The target, a CBS domain-containing protein from Streptomyces: MTSEVVLAHRTTPFQELVGLLDRHRISGLPVVDHDDKVLGVVSGTDLTRAGTGTLTAGDLMSTPAVTVHPEQAVSDAARVMERHGIERLPVVDEEDRLIGIATRRDLLRVFARTDATIRREVVEGIVVGVLGLPPEAVDVTVGDGMVTLTGRVPRSSDLASAVRSAWKIEGVVGVVNGLTYGDEDAGTRAG

The starting design, a minibinder of 65 residues: SSEEVLKFLFELALIFFVNPEAGIELAKDFPLFKDEEPPTGRELRRRVIEFLEEEEEEERRRRRR

The site centered on a hydrophobic patch formed by target V74, A78, M81, L107, L108 and F111. Around it lay target W167 and charged residues, including R104, R105, R109, D115 and D144. The binder approached with two helices: helix 1 presented F10, A13, L14 and F17, and helix 2 presented L44, R45, V48 and I49. However plausible, the structures and binding effects described here were computed, not measured.

## Round 1

F17D + L44A made the design far less likely to bind, by the model. Binder F17 had rested against target V74, A78, V110 and F111, and binder L44 against F111. The variant had no reliable placement. A charge on the hydrophobic patch and a shortened side chain nearby probably both cost packing. The starting design remained the incumbent, the best so far.

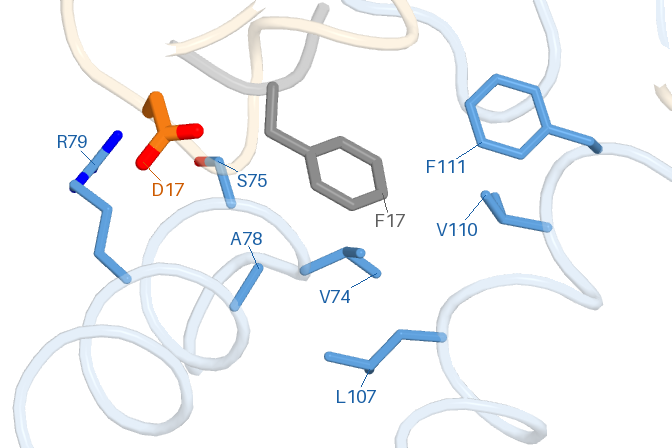
F17D, overlaid on the earlier pose, with the old side chain gray, the new one orange, and target residues including V74, A78 and F111 blue. Here and below, any dashes link polar atoms that lie close in one sampled model; the description keeps to bonds found in a majority of the models.

## Round 2

With L14D + R62G, predicted affinity fell sharply, and the edits were dropped. Binder L14 had touched target A78 and E82, whereas binder R62 had no lasting contact. No dependable complex emerged, but aspartate at 14 would plausibly lose the nonpolar contact and repel E82.

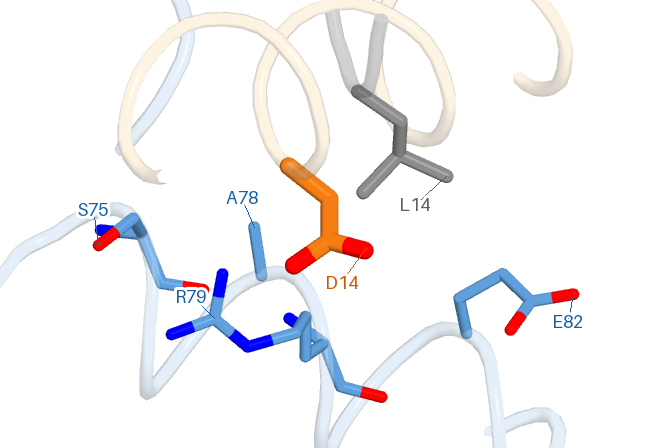
L14D, overlaid on the earlier pose, near target S75, A78, R79 and E82.

## Round 3

A22K + E36F raised predicted affinity and gave a new incumbent. Neither position held a steady target contact before or after. Elsewhere, binder F16 began to pack against target F111. Any benefit was presumably indirect, and the contacts did not reveal which edit supplied it.

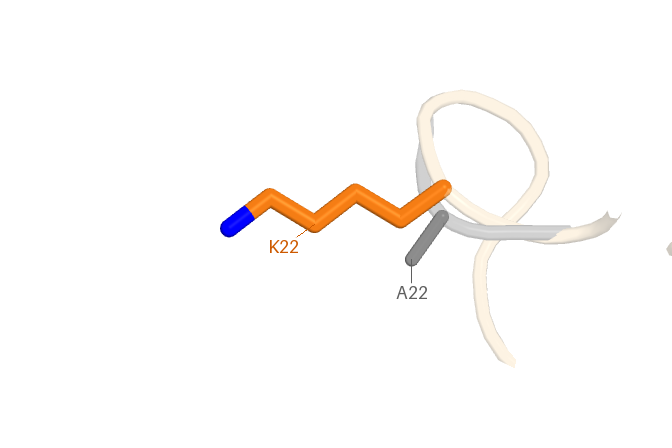
A22K, with no target residue close enough to draw.

## Round 4

After K34V + D35R, the model rated binding much less likely, and the incumbent stayed. Neither binder loop residue had steadily touched the target, and the variant could not be placed reliably. Contacts did not explain the loss, though the loop may help position the helices.

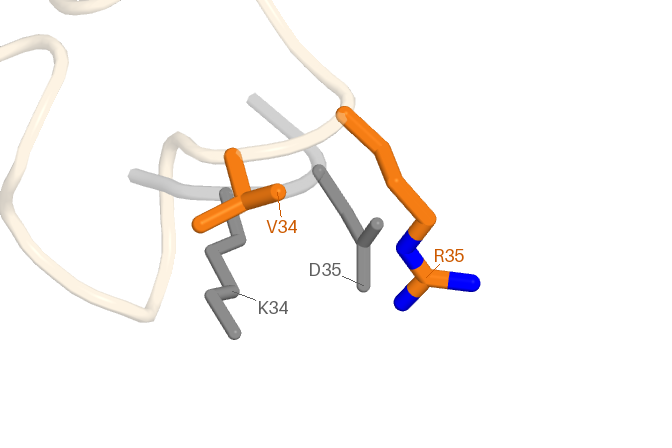
K34V + D35R, overlaid on the earlier pose, with no target residue close enough to draw.

## Round 5

Predicted affinity rose with A13M + P20K, and both edits were kept. Binder A13 had reached only target F111, but the long, flexible methionine also reached L107 and L108. Binder K20 preserved proline's packing against target W167 and added a hydrogen bond to its backbone.

Nearby, binder L9 gained target L108, binder E21 traded target W167 for a salt bridge with R79, and binder F17 lost target V110 and F111. Fuller packing at 13 and the new hydrogen bond could each have helped.

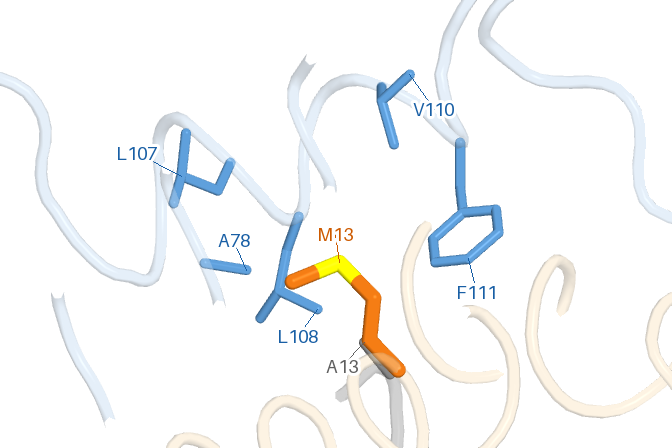
A13M beside target A78, L107, L108, V110 and F111.

## Round 6

M13Q + F16M lowered predicted affinity greatly and was discarded. In the incumbent, binder M13 lay against target L107, L108 and F111, and binder F16 against target F111 and V173. The variant yielded no trustworthy pose. A polar amide probably suited this oily surface poorly, and losing the aromatic ring may have added to the cost.

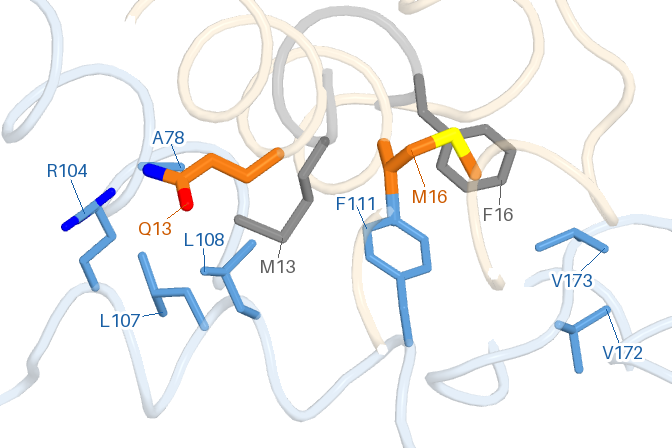
M13Q + F16M near target L107, L108, F111 and V173.

## Round 7

L14F + R46G left the design far less likely to bind, by the model, and neither edit was kept. Binder L14 had fitted against target A78 and E82, while binder R46 had no steady partner at this stage. With no reliable pose, the cause stayed open: phenylalanine may have been too bulky, or glycine may have loosened helix 2.

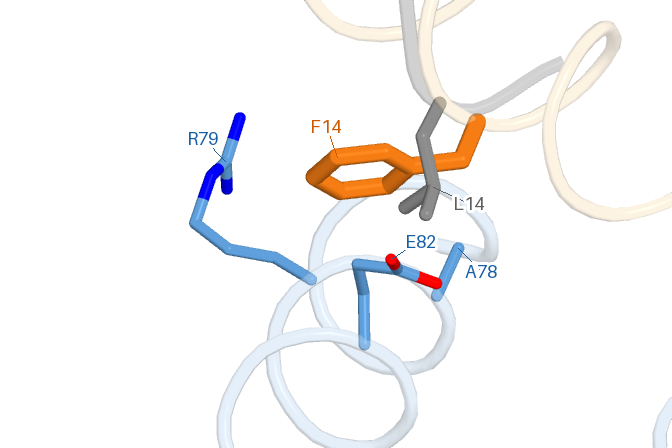
L14F beside target A78, R79 and E82.

## Round 8

F10Q + F16M brought a steep fall in predicted affinity, leaving the incumbent in place. Binder F10 had nestled among target A78, M81, R104 and L107, and the variant found no convincing placement. Replacing that ring with an amide plausibly gave up much hydrophobic burial. However, F16M, which removed the ring facing target F111 and V173, was shared with round 6 and could have contributed to both losses.

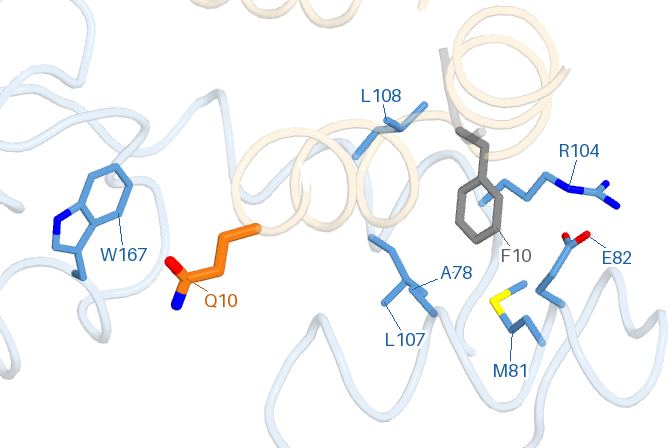
F10Q, overlaid on the earlier pose, near target A78, M81, R104 and L107.

## Round 9

With M13L + I49K, binding became much less likely by the model, and the pair was set aside. Binder L13 retained target L108 and F111 but lost L107, and binder K49 retained target A112 but lost F111. Binder L9 and V48 also lost their contacts with target L108 and F111, respectively. Thinner packing across the patch was a likely cause.

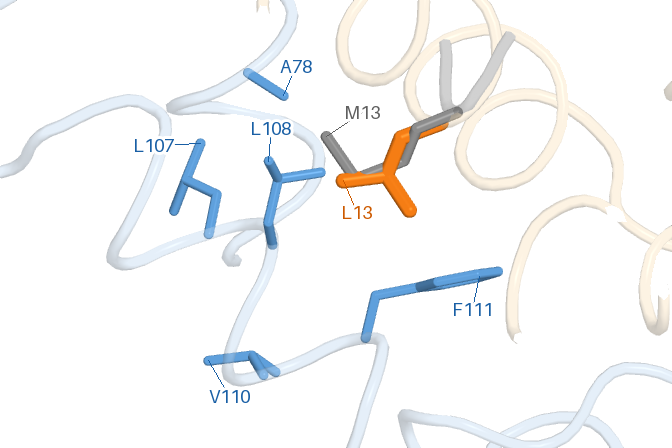
M13L beside target A78, L107, L108, V110 and F111.

## Round 10

K7S + I49K increased predicted affinity, and this variant became the incumbent. Binder K7 had only grazed target R104, whereas S7 hydrogen-bonded to it, and binder E3 gained a salt bridge to the same arginine. Removing a positive charge beside R104 may have favored both. Binder M13 also reached target V74, although binder E11 came near the like charge of target E82.

Binder K49 again kept target A112 and lost F111. Its tolerance here suggested that M13L had been the main liability in round 9.

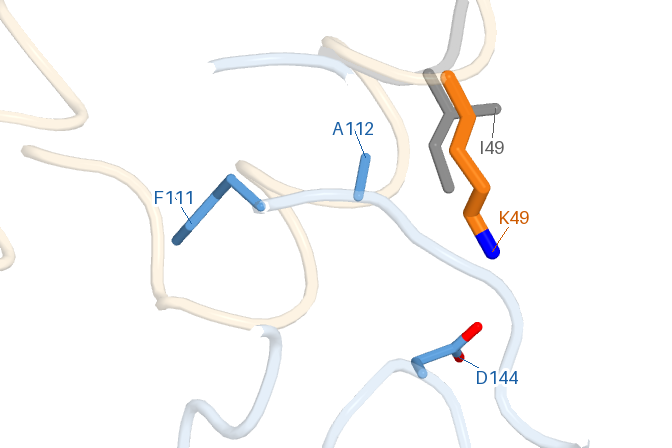
I49K near target F111, A112 and D144.

## Round 11

Predicted affinity fell a long way with G41W + R46N, so the incumbent stood. Binder W41 packed against target V173, which glycine had hardly reached. But binder R46 by now formed a salt bridge with target D144, and N46 had no steady contact. Binder M13 also lost target V74, and binder R42 lost target M146. These losses may have outweighed the added packing.

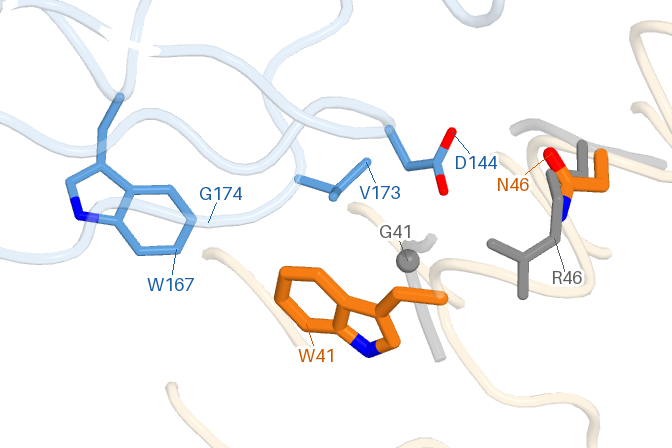
G41W + R46N near target D144, W167, V173 and G174.

## Round 12

K20P + L52E made binding far less likely, by the model, and was not carried forward. No credible pose remained. Proline could not supply binder K20's hydrogen bond to the backbone of target W167, while glutamate replaced the leucine that had leaned on target R109. Because earlier designs had tolerated P20, suspicion fell more on L52E, despite its complementary charge, though the edits were not separated.

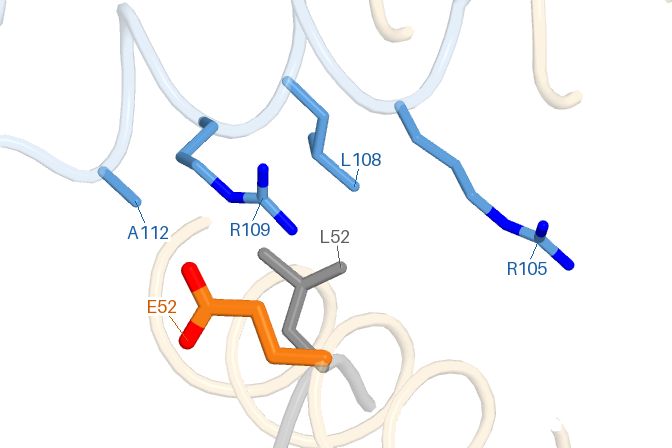
L52E near target R105, L108, R109 and A112.

## Round 13

R46P + E56D caused a large fall in predicted affinity, and the incumbent was retained. Binder D56 formed a salt bridge with target R109, which E56 had only brushed, but binder P46 lost arginine's packing and salt bridge with target D144. Proline also lacks the backbone NH needed for helical hydrogen bonding, so it may have distorted helix 2.

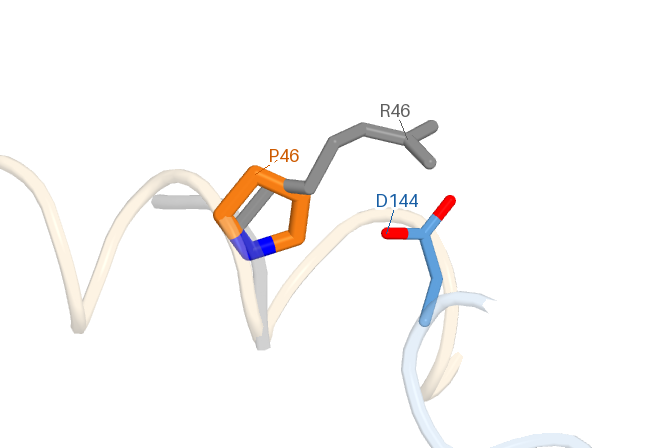
R46P beside target D144.

## Round 14

With L44M + R45I, predicted affinity dropped steeply, and both edits were rejected. Binder M44 touched target F111 as leucine had. Binder R45, however, had made a salt bridge with target D115 and hydrogen bonds to the backbones of F111, R113, D144 and G171. Isoleucine kept only some of the packing. Losing that polar network was the likeliest cause, even though binder K49 took up a salt bridge with D115.

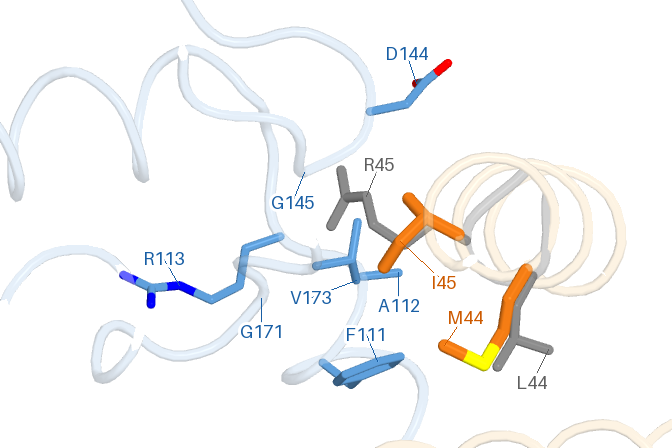
L44M + R45I near target F111, R113, D144, G171 and V173.

## Round 15

M13I + R46F was much less likely to bind, by the model, and did not replace the incumbent. Binder I13 held target L108 and F111 but lost V74 and L107, and binder F46 lost the pairing with target D144. Like leucine, branched isoleucine seemed to lack methionine's reach, though either edit could have driven the fall.

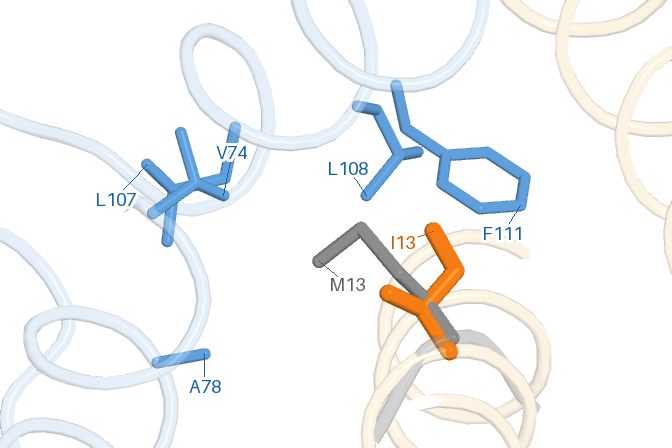
M13I beside target V74, A78, L107, L108 and F111.

## The final design

The best design was the incumbent from round 10: SSEEVLSFLFELMLIFFVNKEKGIELAKDFPLFKDFEPPTGRELRRRVKEFLEEEEEEERRRRRR

It carried K7S + A13M + P20K + A22K + E36F + I49K. Its interface was modelled with confidence, and its predicted affinity stood far above that of the starting design.

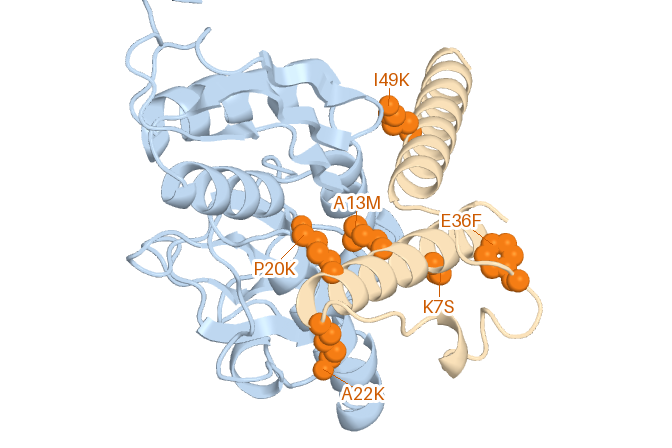
The whole final complex, with the target pale blue, the binder pale orange, and side chains that differ from the start as orange spheres.

## What the predictions favored

On binder helix 1, the predictions favored a hydrophobic face over the target patch: aromatic rings at 10, 16 and 17, leucine at 14, and a long, unbranched methionine at 13. At the rim, they favored a small hydrogen-bonding residue at 7 beside target R104 and lysine at 20 beside target W167. Binder E3, E21 and E55, never edited, paired with target arginines.

On helix 2, they favored arginine at 45 for target D115 and the nearby backbone, arginine at 46 alongside R42 for target D144, and nonpolar packing at 44, 48 and 52. Position 49 tolerated lysine.

Since edits came in pairs, these preferences remained inferences. The predictions argued against polar or charged residues on the hydrophobic face, branched side chains at 13, extra bulk at 14, glycine or proline at 46, and giving up the interface arginines. They also cautioned against treating loop positions 34 and 35 as free to change merely because they lay away from the target.